# Side-chain replacements in a minibinder against N-acetylaspartate synthetase

A phenylalanine on a strand of N-acetylaspartate synthetase sat at the heart of the target site. An 84-residue minibinder approached it with a helix and also paired one of its own strands with the target's. All structures and binding outcomes described here were computed, not measured.

Target sequence: MWRLFRSCFWVAVLDGNVVGIVAARGNEEDNTLELRRMSVDSKYRGKGIAKALGRKVLEFAMLNNYSSVVLGTTAVKVAAHKLYESLGFKHVGIVEHYTLPGMTHSLLERVFFQLRYHRYRLQLREE

Starting binder: MSAFEILFFLLFFGDDDDDFTDNEIKKLFKLANEVLKSKKGFKKFSAVKLPLPGGFYELWIMKAKPKSVNVSEDEFKAFMKSLQ

A model of the two together, with the target as the first chain:
């Protein structure tokens, strides 16, 4: 059962058209805000739109007294990692690293690592 | 379901590891533009000036707060299948 709790979403509009979107979903149990579904129109990337949207999520988190903001992204999305680091997020882990018995480091393992979700957190206040 | 409700479902439910395909992202932007044109669902309007050579882009950021809802995992899975 999913329950929506102190959540919001934003669109970025340029010349009457949506060029970016992001959502933020609150988690009541641990007082965290999850940044989700960050997307910017490919024609308008590299212009600071995603950073502007990310700042709105952080503003919302602060105004609503969230203790931290969290998100996940894949390692192949280098621009996303740089974006979130520029907003003050810290890398805190990966969703899961699984090595089968007898498995050695290989190109396939490196590819799977790149496809795994990397977790980021921005701590707004100490808990 | 209205365009706003479909957009709301796509944004807030499902696991993060269910990344959208390029076609799903295109559908997401199409829905968001339909909501923008209808002038429903988006409330706050804020201007942000982004620099460019010789001036700035004037970017407008609008927001929407969804209604509080309870959605089961089965309801969400059925909804996602209905979009295929």
């Amino acid at each position: 059962m999913w329950r929506l709790f102190r959540s919001c979403f934003w669109v970025a509009v340029l010349d009457g058209n949506v060029v970016g979107i992001v959502a933020a979903r609150g988690n009541e149990e641990d007082n965290t805000l999850e940044l989700r579904r960050m997307s910017v129109d490919s024609k308008y990337r590299g212009k600071g739109i995603a950073k502007a949207l990310g700042r709105k999520v952080l503003e919302f988190a602060m105004l609503n007294n969230y203790s931290s903001v969290v998100l996940g992204t894949t390692a192949v999305k280098v621009a996303a990692h740089k974006l979130y680091e520029s907003l003050g997020f810290k890398h805190v882990g990966i969703v899961e690293h699984y090595t089968l018995p007898g498995m050695t480091h290989s190109l396939l393992e490196r590819v799977f690592f790149q496809l795994r979700y990397h977790r980021y957190r921005l701590q707004l206040r100490e808990e | 379901m209205s365009a706003f409700e479909i957009l709301f479902f796509l944004l807030f439910f499902g696991d993060d590891d269910d990344d959208f395909t390029d076609n799903e992202i295109k559908k997401l932007f199409k829905l968001a533009n339909e909501v923008l044109k209808s002038k429903k669902g988006f409330k706050k309007f804020s201007a942000v000036k982004l620099p460019l050579p010789g001036g700035f882009y004037e970017l407008w950021i609008m927001k929407a707060k969804p209604k509080s809802v309870n959605v089961s995992e089965d309801e969400f899975k059925a909804f996602m299948k209905s979009l295929q």

Each round was compared with the current lead, initially the starting binder. Replacements always refer to binder residues.

## The helices and their connecting loop

In round 1, D15E was predicted to be neutral. Neither acidic side chain held a steady contact from this loop position, and the lead was unchanged.

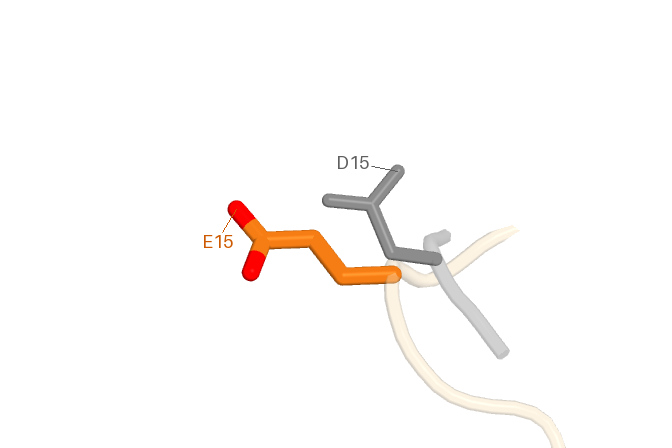
D15E, with the old side chain gray and the new one orange; target residues, blue in these close-ups, are too distant to appear here. Only one of the repeated predictions is pictured each time, with dashes for its possible hydrogen bonds; the discussion ignores those that don't recur across predictions.

F4L, in round 2, also left predicted binding about the same and was not kept. Leucine rested against target F9 as phenylalanine had, suggesting that this first-helix position did not require a ring.

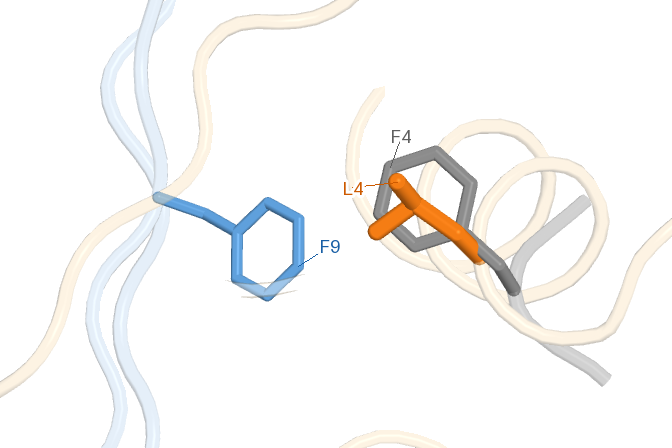
F4L beside target F9.

Round 3 introduced A32N, and predicted binding was weaker. Alanine in the second helix had touched target V18; asparagine also reached V11, while binder L11 lost contact with target I21 and A23. A larger, polar group probably fitted poorly among the valines.

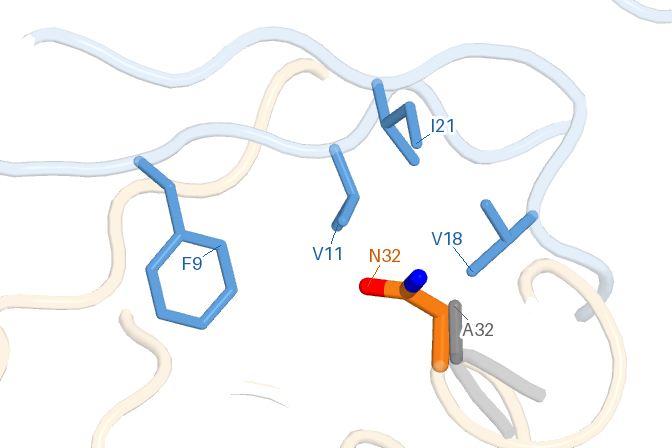
A32N with target F9, V11, V18 and I21.

L28H was predicted to be neutral in round 4. Leucine in the same helix had leaned on target I21, which histidine only grazed, so that contact seemed dispensable. The lead stood.

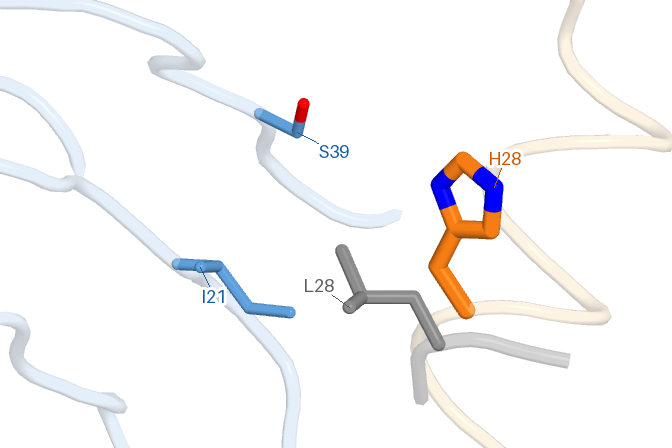
L28H near target I21 and S39.

Round 5 combined G14W+D19Y, with no clear change in predicted binding. In the loop, the backbone hydrogen bond from position 14 moved from target R36 to R37. Tyrosine at 19 lay against target K77, replacing a salt bridge. Gains and losses may have cancelled, and neither replacement was retained.

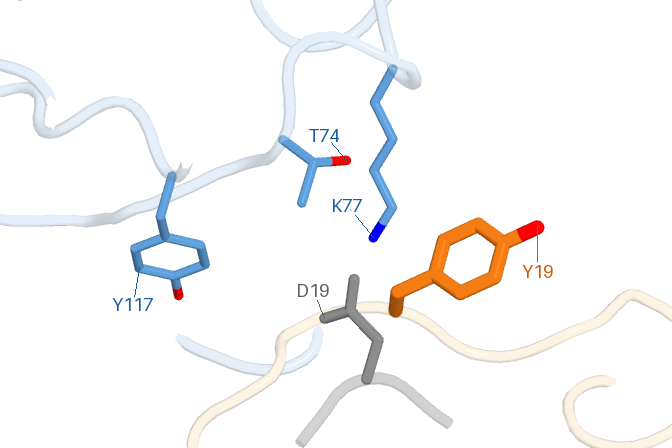
D19Y with target T74, K77 and Y117.

## The pairing strand and flanking contacts

For K65L in round 6, predicted binding was essentially unchanged. Lysine, just beyond the binder's second strand, had brushed target S7 and C8. Leucine settled against C8, but this closer contact did not displace the lead.

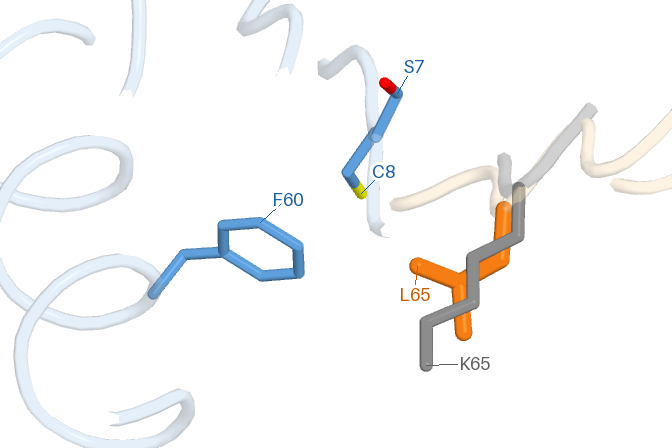
K65L with target S7, C8 and F60.

In round 7, D18E+M62F was predicted to strengthen binding. Loop residue D18 had scarcely reached target R37 and Y117, whereas E18 made a backbone hydrogen bond to R37. On the strand, F62 kept methionine's backbone pairing with target V11 and added contact with V11 and V13, a nonpolar surface suited to an aromatic ring. Binder D22 also gained a salt bridge to target R45. Neither replacement could be credited alone, and both entered the current lead.

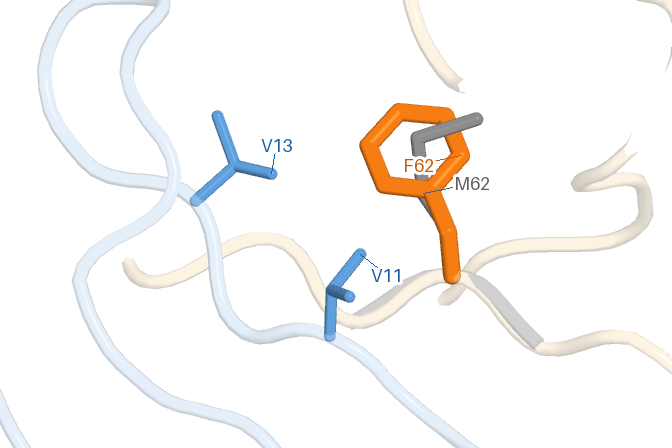
M62F beside target V11 and V13.

D17Y+G54Q, tested in round 8, was expected to hurt binding. Tyrosine touched target Y117 as aspartate had, and loop position 54 made no lasting contact as either glycine or glutamine. These contacts did not explain the decline.

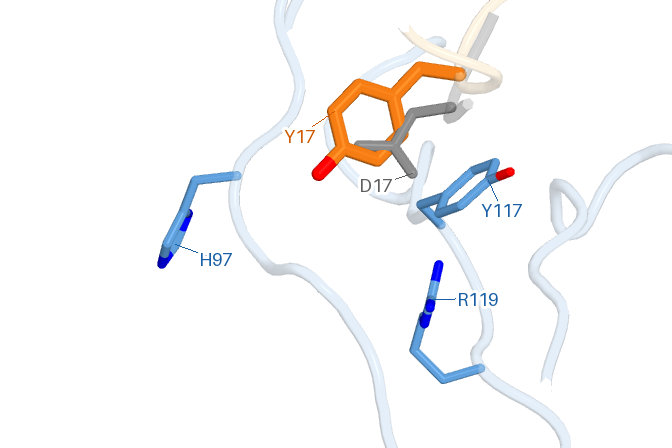
D17Y with target H97, Y117 and R119.

Round 9 paired D17Y+I61E and was predicted to be deleterious. Y17 now met target H97 and T99. On the strand, I61 had nestled among target W10, A12, A52, L53 and K56; glutamate instead touched C8 and W10, hydrogen-bonding to the latter. A charge plausibly suited this largely nonpolar patch poorly, although the round did not isolate it.

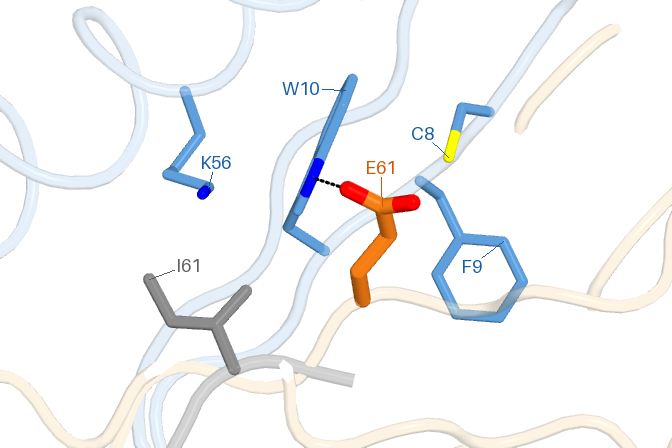
I61E with target C8, F9, W10 and K56, the old binder overlaid on the new pose.

With N33K+A64K in round 10, predicted binding was weaker. In the second helix, lysine exchanged N33's contact with target V18 for hydrogen bonds to N17 and the G16 backbone. A64 had touched target F9 and paired with its backbone, but K64 merely skimmed R6, and the pose shifted. Disrupted strand pairing was a possible cause, though either replacement could have contributed.

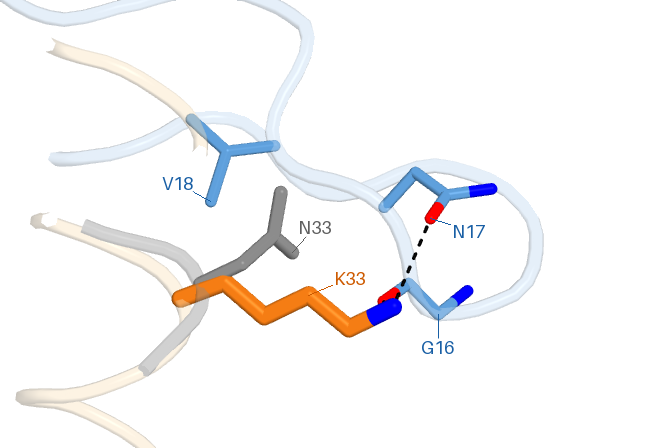
N33K with target G16, N17 and V18.

L59K was predicted to weaken binding in round 11. Leucine on the strand had bridged target A12 and I49; lysine left both and hardly reached V13. Neighboring binder L50 lost I49 too. The charged side chain apparently could not fill this hydrophobic seam between target strand and helix.

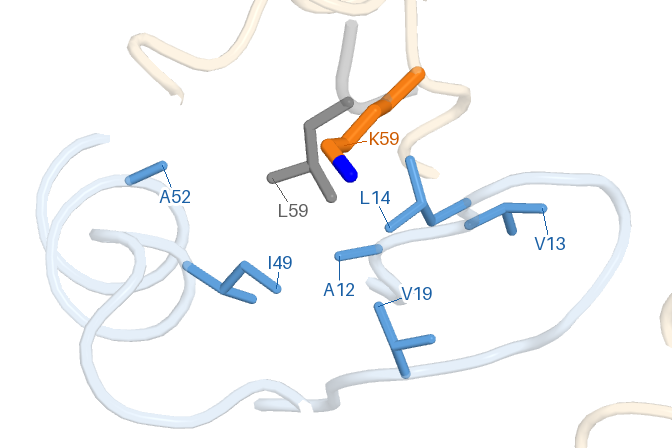
L59K with target A12, V13, L14, V19, I49 and A52.

Round 12 tested G54Q alone, which was predicted to be deleterious. Neither residue steadily touched the target, but binder I61 lost contact with target A12 and L53. Glycine permits backbone angles unfavorable to other residues and may have shaped the loop between the binder's strands. This replacement could therefore account for round 8.

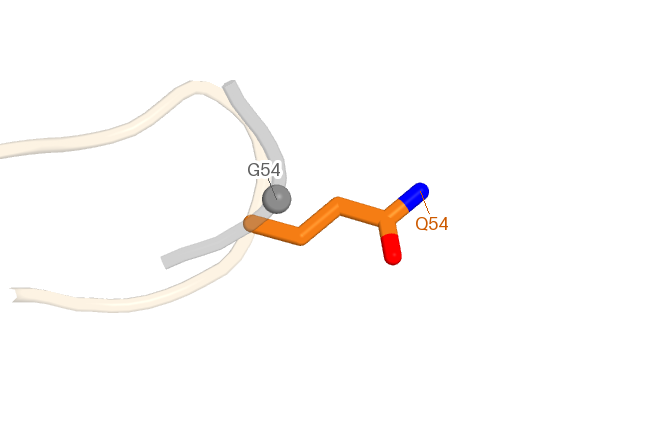
G54Q, with no target residue close enough to be drawn.

## The target's valines and amino terminus

In round 13, L36Q was expected to hurt binding. Leucine in the second helix had only glanced off target V13 and V18, while glutamine lay against both. Closer contact perhaps placed an amide where its hydrogen-bonding needs went unmet. The salt bridge from binder D22 to target R45 also disappeared.

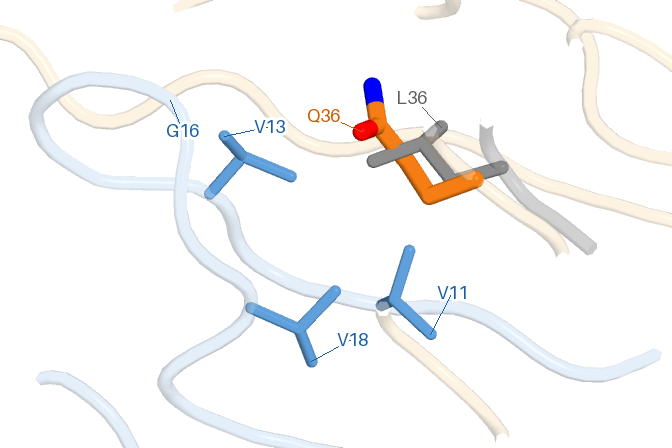
L36Q with target V11, V13, G16 and V18.

L36V, in round 14, was predicted to be neutral and was not adopted. Valine likewise engaged target V13 and V18, with a shifted pose and loss of the same salt bridge. The contrast with glutamine thus pointed to polarity as the likelier problem.

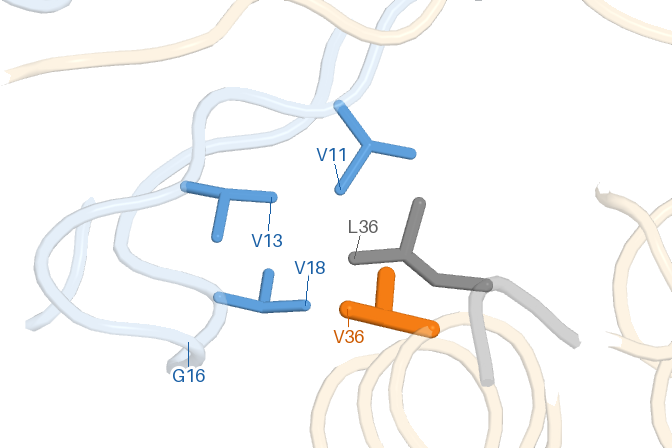
L36V with target V11, V13, G16 and V18.

Predicted binding held roughly level with F76V in round 15. Phenylalanine in the third helix had touched target W2, whereas the smaller valine made no steady contact. Other binder residues around W2 may have sufficed. The current lead remained.

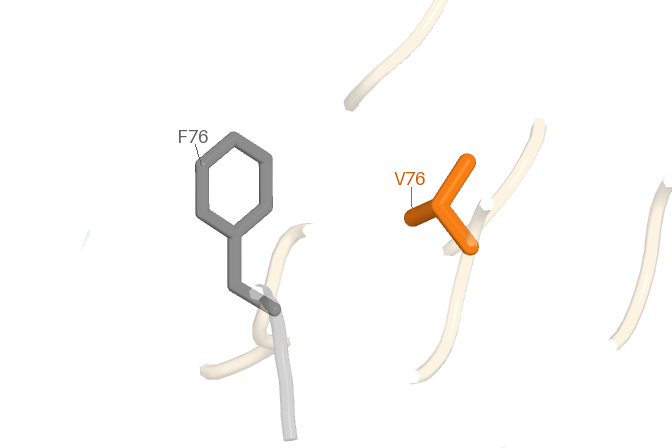
F76V, with the old binder overlaid on the new pose and no target residue near enough to show.

## The strand and the acidic loop

Round 16 introduced I61K, which was predicted to weaken binding. Lysine kept contact with target W10 but traded A12, A52, L53 and K56 for C8 and F60. Glutamate had left the same residues in round 9, suggesting that this patch disfavored either charge.

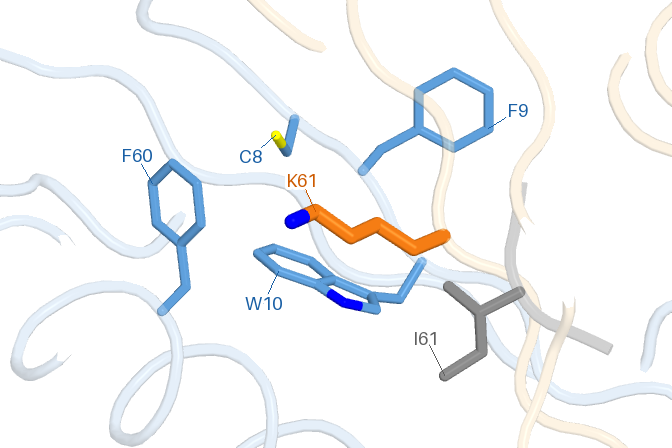
I61K with target C8, F9, W10 and F60, the old binder overlaid on the new pose.

D17Y alone was predicted to be beneficial in round 17 and became the current lead. Aspartate had touched target Y117; tyrosine reached H97 as well, and neighboring binder D16 gained contact with target R37. A broad ring probably complemented these aromatic side chains better than a short carboxylate. In rounds 8 and 9, the accompanying replacements had evidently masked this benefit.

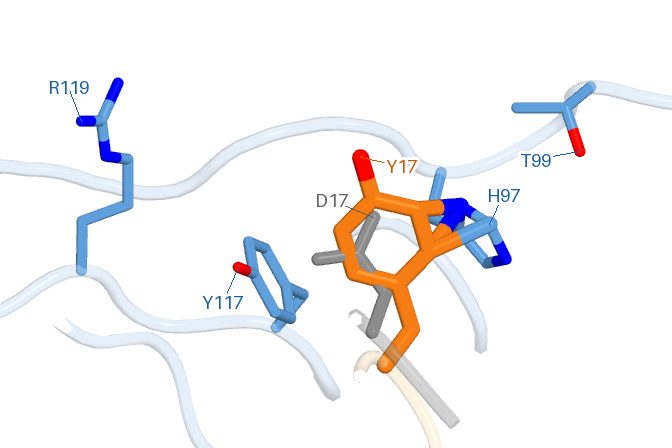
D17Y with target H97, T99, Y117 and R119.

## The overall interface

The best design carried D17Y+D18E+M62F. Its predicted binding was far stronger than that of the starting binder, and its interface was modelled with confidence.

Final binder: MSAFEILFFLLFFGDDYEDFTDNEIKKLFKLANEVLKSKKGFKKFSAVKLPLPGGFYELWIFKAKPKSVNVSEDEFKAFMKSLQ

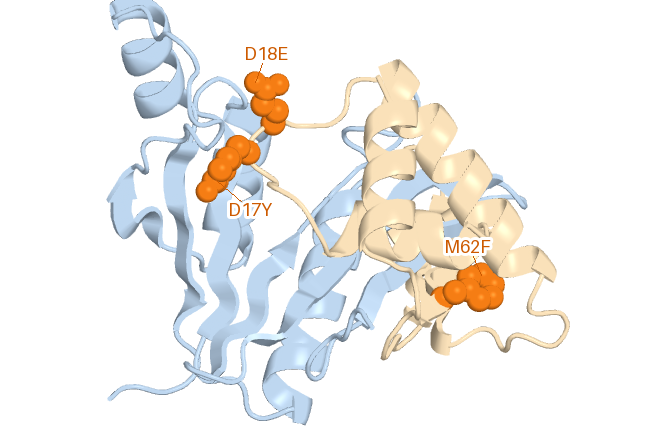
The final complex, with the target pale blue, the binder pale orange and side chains differing from the start as orange spheres.

The predictions favored a binder strand paired with target F9, V11 and V13, with hydrophobic side chains at binder positions 59 and 61 covering target A12, I49, W10 and A52. They also favored tyrosine at 17 beside target H97 and Y117, glycine at 54, small alanine at 32 and a nonpolar residue at 36. E18 and F62 were supported only as a pair, and in the final model F62 still touched target V13 while E18 had no steady contact.

Binder L11, F12 and F29 covered much of the remaining target sheet, and the backbone of binder residues 10 to 15 hydrogen-bonded to target R25, R36 and R37, although those side chains were mostly untested. Positions 4, 15, 28, 65 and 76 tolerated the replacements tried. The predictions argued against charges at 59 or 61, amide side chains at 32, 36 or 54, and paired lysines at 33 and 64.